Our target is a Zn-ribbon domain-containing OB-fold protein from Alphaproteobacteria, with this sequence: MSRRPVPPMTDATRPYWEAARENRLCLPKCDACGELFFPPKNTCPACHSNRITWTNATGEGEILSFSAIHIPPFAGYTDEFPYVLAIVRLTEGPQLMTNIVDCDVDSLRIGDRVQVCFEERANKTRVPQFRPATTKD

We start from this 64-residue minibinder: GFFRELFEFYSSDVEIYVFELLEEGEPEEAVRYLRSVLASISREHRALRRAIRRQIREIERELQ

Predicted complex (target, then binder):
């Protein structure tokens, strides 16, 4: 199988994936306590309020943890191997498990700044990924 | 599926493959894959390892 899965489009998931198609990282924010959070839920994980507003994050963050992964996820994953799996903390607070792309793994360090980018998949779906922030680009 | 809520939002290839396995009714294989990924990550990468262990626990809880 050469195609990657298409994310499920439901009322709960729609704001995240529609924003990603427009190169925006859109996350739920609790209007009661001000927390942005991930993954999206109908209630705030901190205070349980249902007053949730979807808001654009800057897409800036830092690497908390990473590793090159040499185990291909599926048979057709030969052109993108190995890949870098990471935990990124956004400047707004939430943490995401993600790929770091456009990088040399030997140059990565915990604490490195990263910026969201979007990888187009089948059916015009885009998946948020992260790449090193650079001053030259 | 009863696993759908676990992985509806993903931004890593690990999560994409796990989601596909769960959609195909292969939760035991999803756990095996996650354990193999975990084993390949050096112990110093604690936040990443913790996140993967949490994913494994969530799938295993639904297998009961």

The site centres on the target's strands, where F66, L85, I87 and M97 offer a hydrophobic surface, with polar S65 and N99 nearby. Around them lie an aromatic loop carrying F74 and Y77, a proline-rich N-terminal stretch, and a helix bearing Y16 and W17. All the structures and binding effects we discuss are computed rather than measured.

## Step 1: V37->G

V37, in the binder's third helix, only grazes target I69, I71 and L85. The prediction for V37->G is reduced binding, so we keep the starting design. Glycine makes no lasting contact, and the binder sits differently on the target. Perhaps the flexible glycine unsettles a helix that helps position the interface.

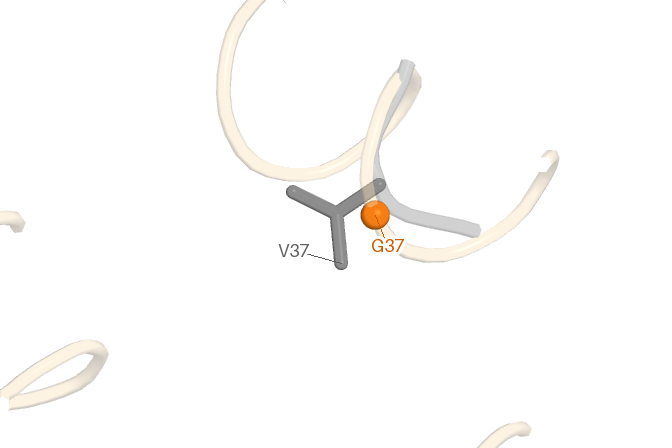
V37->G, with the old binder laid onto the new pose, the old side chain gray and the new residue orange; target residues, blue in close-ups, are too distant to appear here. These views use one predicted model apiece and draw its polar contacts as dashes; a bond that most other predictions lack is treated as absent in the text.

## Step 2: H45->E

Binder loop residue H45 rests against target F66 and hydrogen-bonds to its backbone, while its own backbone bonds to target S65. The H45->E variant is predicted to bind better, and becomes the best design so far. Glutamate keeps the F66 contacts and now reaches S65 with its side chain. A carboxylate plausibly suits the hydrogen-bond donors along this strand.

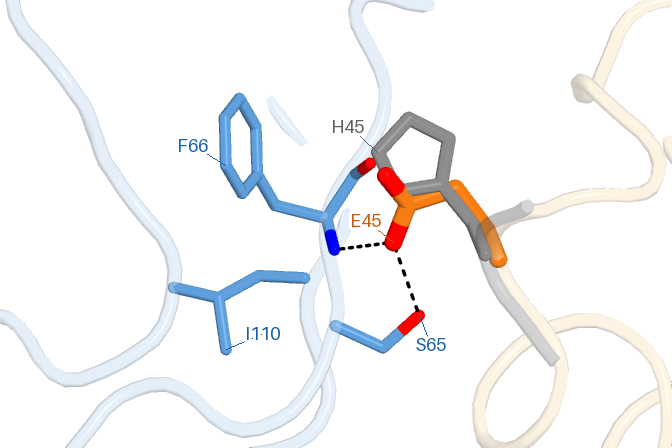
H45->E beside target S65, F66 and I110.

## Step 3: S40->Q

S40, in the binder's third helix, brushes target S67, I69 and I71. With S40->Q, we expect the binder to hold the target much as before, so serine stays. Glutamine lies against target I69, H70 and I71 and bonds to the H70 backbone. Binder F9 loses contacts meanwhile, which may offset that gain.

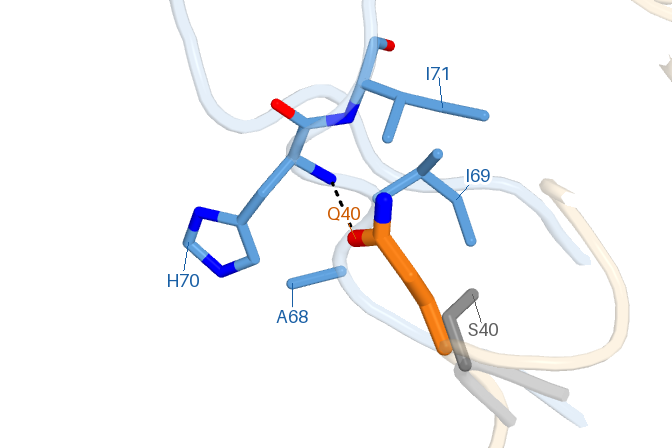
S40->Q with target A68, I69, H70 and I71.

## Step 4: F19->H

F19, in the binder's second helix, leans on target P8. Modelled binding by the F19->H variant resembles that of the best design so far, and we keep phenylalanine. Histidine meets the same proline, suggesting that either ring serves.

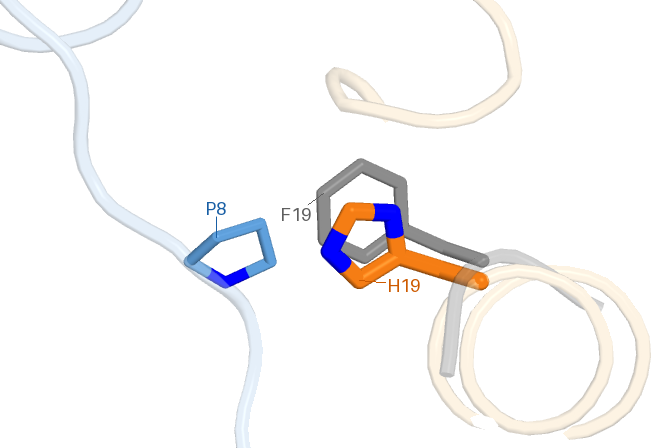
F19->H next to target P8.

## Step 5: F9->W

Binder loop residue F9 nestles among target A12, T13, Y16, F38, P39, P40 and W54. Computed binding strength for F9->W seems level with the best design so far, so we leave it aside. Tryptophan touches all of these but W54, and its larger ring apparently finds nothing extra to grip.

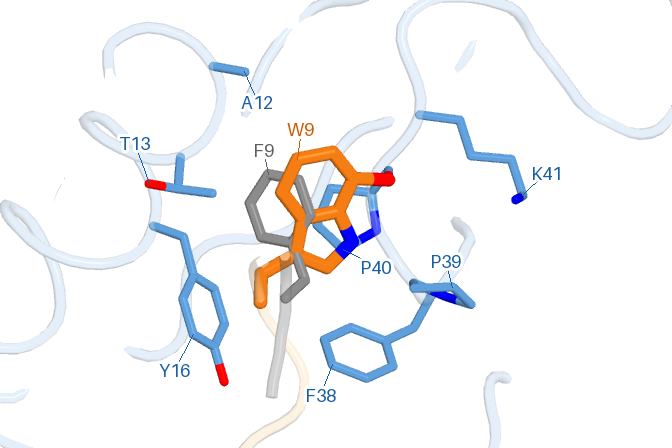
F9->W among target A12, T13, Y16, F38, P39, P40 and K41.

## Step 6: L48->F and Q55->M

Both substitutions fall in the binder's fourth helix. L48 contacts target F66, S67, L85, I87 and M97, and its backbone bonds to target S65; Q55 just reaches target M97. With L48->F and Q55->M installed, we predict a far inferior binder, and drop the pair. Phenylalanine stays on the patch but loses the S65 bond, while methionine finds no stable partner. The bulky ring is a suspect, though this step alone cannot assign blame.

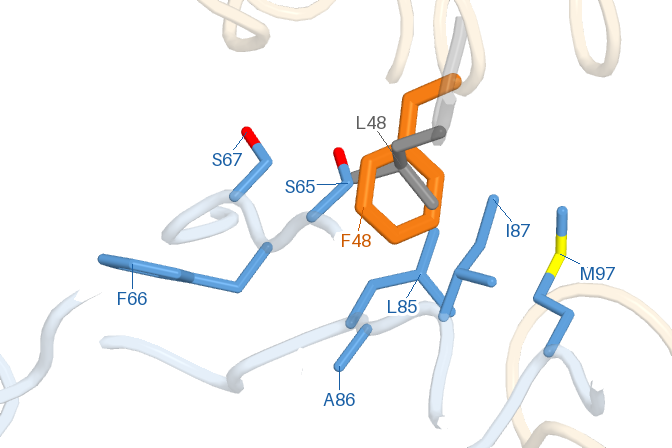
L48->F in the paired variant, with target S65, F66, S67, L85, A86, I87 and M97.

## Step 7: F9->G

F9->G removes the binder ring that lies between the target's Y16 helix and F38 loop. The predicted call is essentially no change in binding, and F9 stays. Glycine only skims that surface, while hydrogen bonds appear from binder E5 to target K41 and from binder Y33 to target Y83. These may compensate, or the ring may contribute less than its contacts suggest.

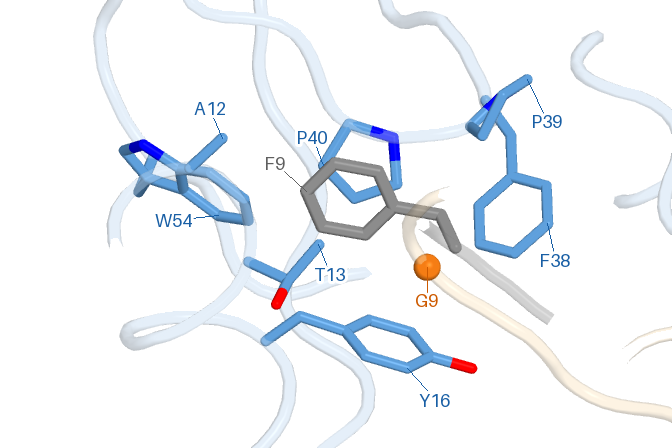
F9->G with target A12, T13, Y16, F38, P39, P40 and W54.

## Step 8: L48->F

Now L48->F comes alone, replacing the binder leucine that lies on the hydrophobic strands and bonds to target S65. This variant probably binds far worse, by our prediction, so leucine remains. The ring touches target L85, A86, I87 and M97, but the S65 bond disappears again, as does contact with F66. This substitution is therefore enough for a large loss, possibly because the ring pushes the binder's backbone out of bonding position.

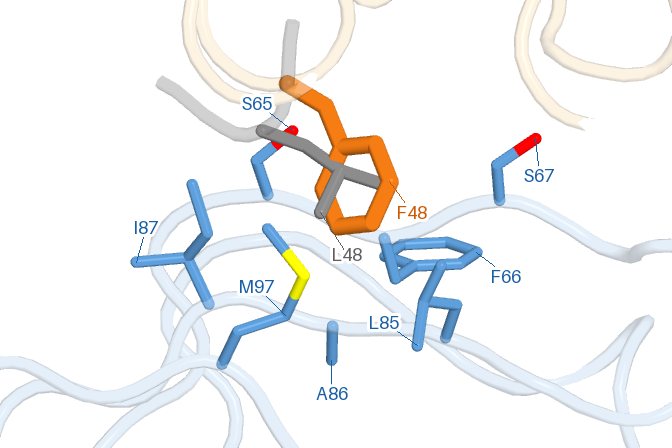
L48->F alone, with target S65, F66, S67, L85, A86, I87 and M97.

## Step 9: E20->D

E20, in the binder's second helix, has only glancing contact with target P5 and V6. With E20->D, the modelled binder may well bind just as before, and we retain glutamate. Aspartate still grazes P5, so shortening this peripheral side chain probably gives up little.

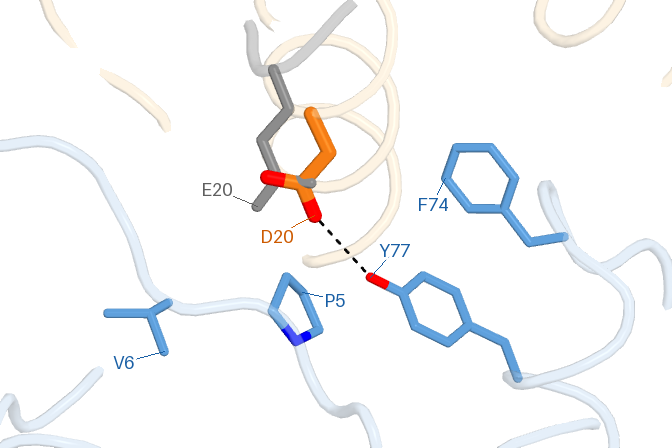
E20->D near target P5, V6, F74 and Y77.

## Step 10: D13->Y

D13, in the binder's second helix, forms salt bridges with target R4 and R121, hydrogen-bonds to Y77 and N99, and touches P5 and Y83. Predicted binding by D13->Y surpasses that of the best design so far, and we carry it forward alongside E45.

Tyrosine gives up the salt bridges but keeps the backbone bond to target N99. It lies against target R4, P73 and Y83, and hydrogen-bonds to target E119. New backbone bonds also join binder E8 to target W17 and binder S11 to target Q129. Together these may outweigh the lost charge pairs, which must pay a price for shedding water.

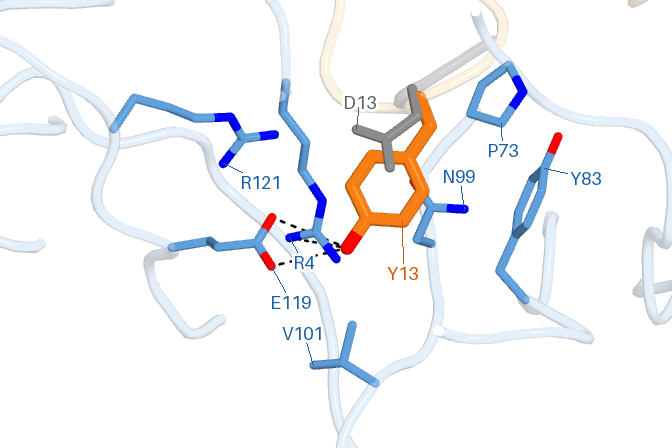
D13->Y among target R4, P73, Y83, N99, V101, E119 and R121.

## Step 11: Y13->P

Y13->P replaces that same binder tyrosine, with its bonds to target N99 and E119. Computed binding strength comes out lower than for the best design so far, so tyrosine stays. Proline touches target Y77, Y83 and N99 but makes neither bond. It lacks both a backbone NH and a hydroxyl, which likely explains the loss.

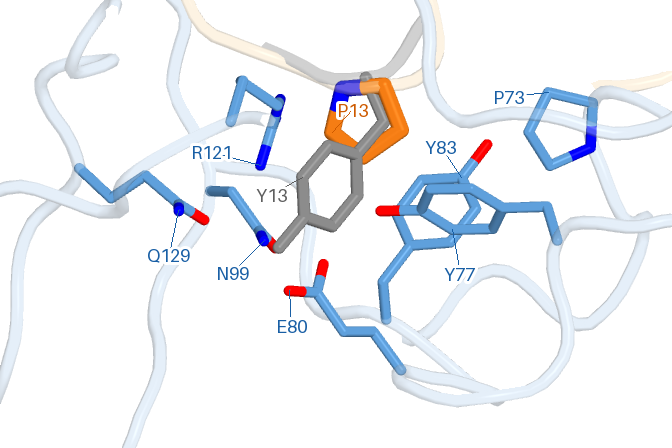
Y13->P with target P73, Y77, E80, Y83, N99, R121 and Q129.

## Step 12: E8->Y and I41->R

These positions sit in separate binder loops. E8 touches target T13 and bonds through its backbone to target W17, while I41 rests on target S67 and I69. With E8->Y and I41->R installed, we expect a much poorer binder, and keep neither. The binder docks differently, with Y8 now against target I69, P73, F74 and Y83, and R41 hardly engaged. A charge may be unwelcome beside I69, or tyrosine may favor another site; we cannot separate the two.

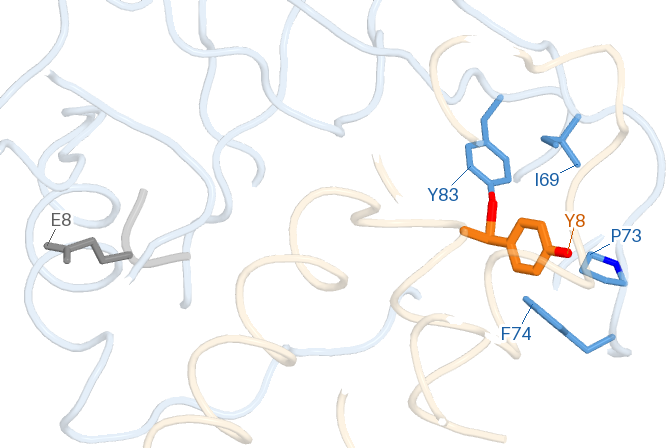
E8->Y with target I69, P73, F74 and Y83, the old binder laid onto the new pose.

## Step 13: Y10->A and I16->Q

Binder loop residue Y10 contacts target P7 and W17, and I16, in the binder's second helix, contacts target P5. For Y10->A with I16->Q, the predicted call is enhanced binding, and both join the best design so far. Alanine only brushes W17, glutamine still meets P5, and binder S11 loses contact with target T98. These contacts do not explain the gain, and neither substitution can claim it alone.

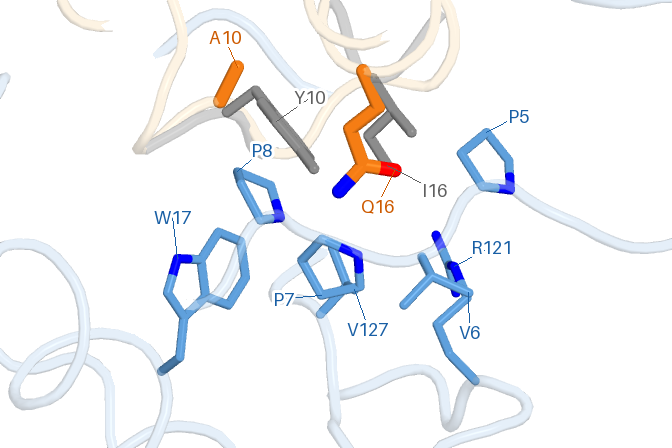
Y10->A and I16->Q with target P5, V6, P7, P8, W17, R121 and V127.

## Step 14: Y13->S and Q16->Y

Binder Y13 now hydrogen-bonds to target R4, E119 and N99, while binder Q16 touches target P5. The variant with Y13->S and Q16->Y is predicted to bind about equally, so we pass over it. Serine bonds to target R4 and N99, preserving the backbone link, and the new tyrosine spreads along target R4 through P7 and onto V127. Packing gained at one position may balance packing lost at the other.

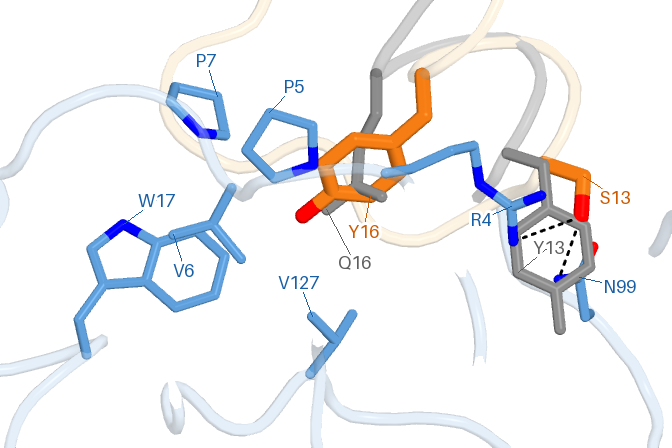
Y13->S and Q16->Y with target R4, P5, V6, P7, W17, N99 and V127.

## Step 15: S11->N and E45->Q

In the binder's loops, S11 bonds to target Y16 and Q129 and touches P128, while E45 bonds to target S65 and the F66 backbone. With S11->N and E45->Q, the binder is expected to bind more avidly, and we adopt both.

Asparagine keeps serine's bonds and trades target P128 for T98. Glutamine keeps the F66 bond but loses the one to S65. Elsewhere, binder R4 settles against target P8 and T10. We cannot apportion the credit, but a negative charge at binder position 45 appears dispensable.

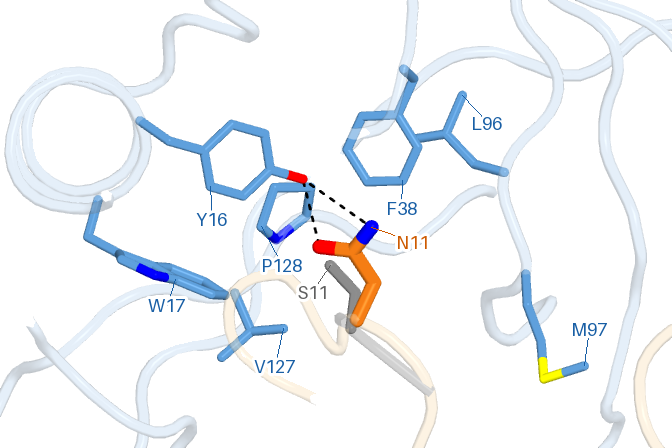
S11->N with target Y16, W17, F38, L96, M97, V127 and P128.

## Step 16: E20->R

Binder E20 sits at the fringe, just reaching target P5 and F74, and E20->R reverses its charge. Modelled binding resembles that of the best design so far, so glutamate stays. Arginine lies against F74, but binder E8 and Y17 lose their bonds to target W17 and R4, respectively. Since aspartate also changes little, charge here seems unimportant.

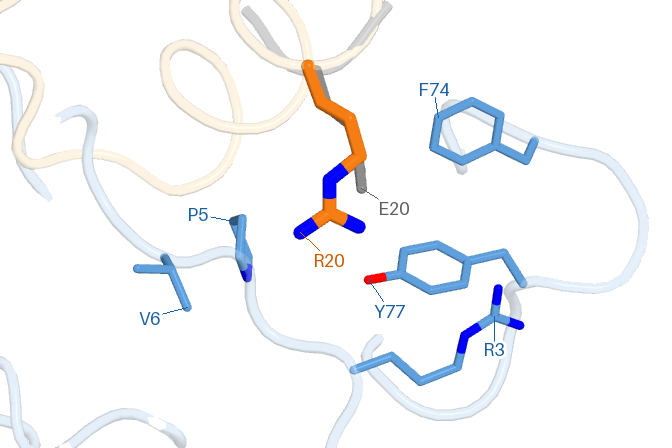
E20->R near target R3, P5, V6, F74 and Y77.

## What this target wants

The overall best design comes from step 15: GFFRELFEFANSYVEQYVFELLEEGEPEEAVRYLRSVLASISREQRALRRAIRRQIREIERELQ

It carries Y10->A, S11->N, D13->Y, I16->Q and H45->Q. It is predicted to bind far better than the starting design, and its interface is modelled with confidence.

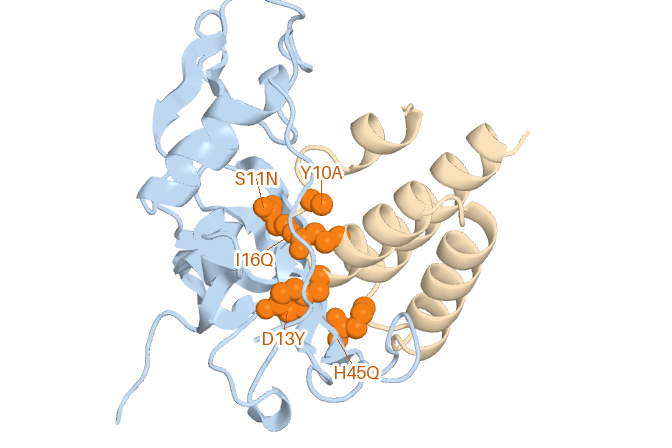
The final complex, with the target pale blue, the binder pale orange, and side chains that differ from the start as orange spheres.

The predictions favor a binder that combines well-fitted hydrophobic packing with backbone hydrogen bonds to the target's strands. At binder position 48, they prefer leucine, covering target F66, L85 and I87 while its backbone bonds to S65. At position 13, they favor tyrosine reaching target E119, with its backbone free to bond to target N99. Position 45 suits glutamate or glutamine bonded to the target's F66 backbone. Glutamine there is supported only together with binder N11, just as binder A10 and Q16 are supported only as a pair.

Binder positions 9, 19, 20 and 40 tolerate the substitutions tried without improving, so extra contacts alone do not promise stronger predicted binding. What the predictions advise against is phenylalanine at 48, proline at 13, glycine at 37, and tyrosine at 8 combined with arginine at 41.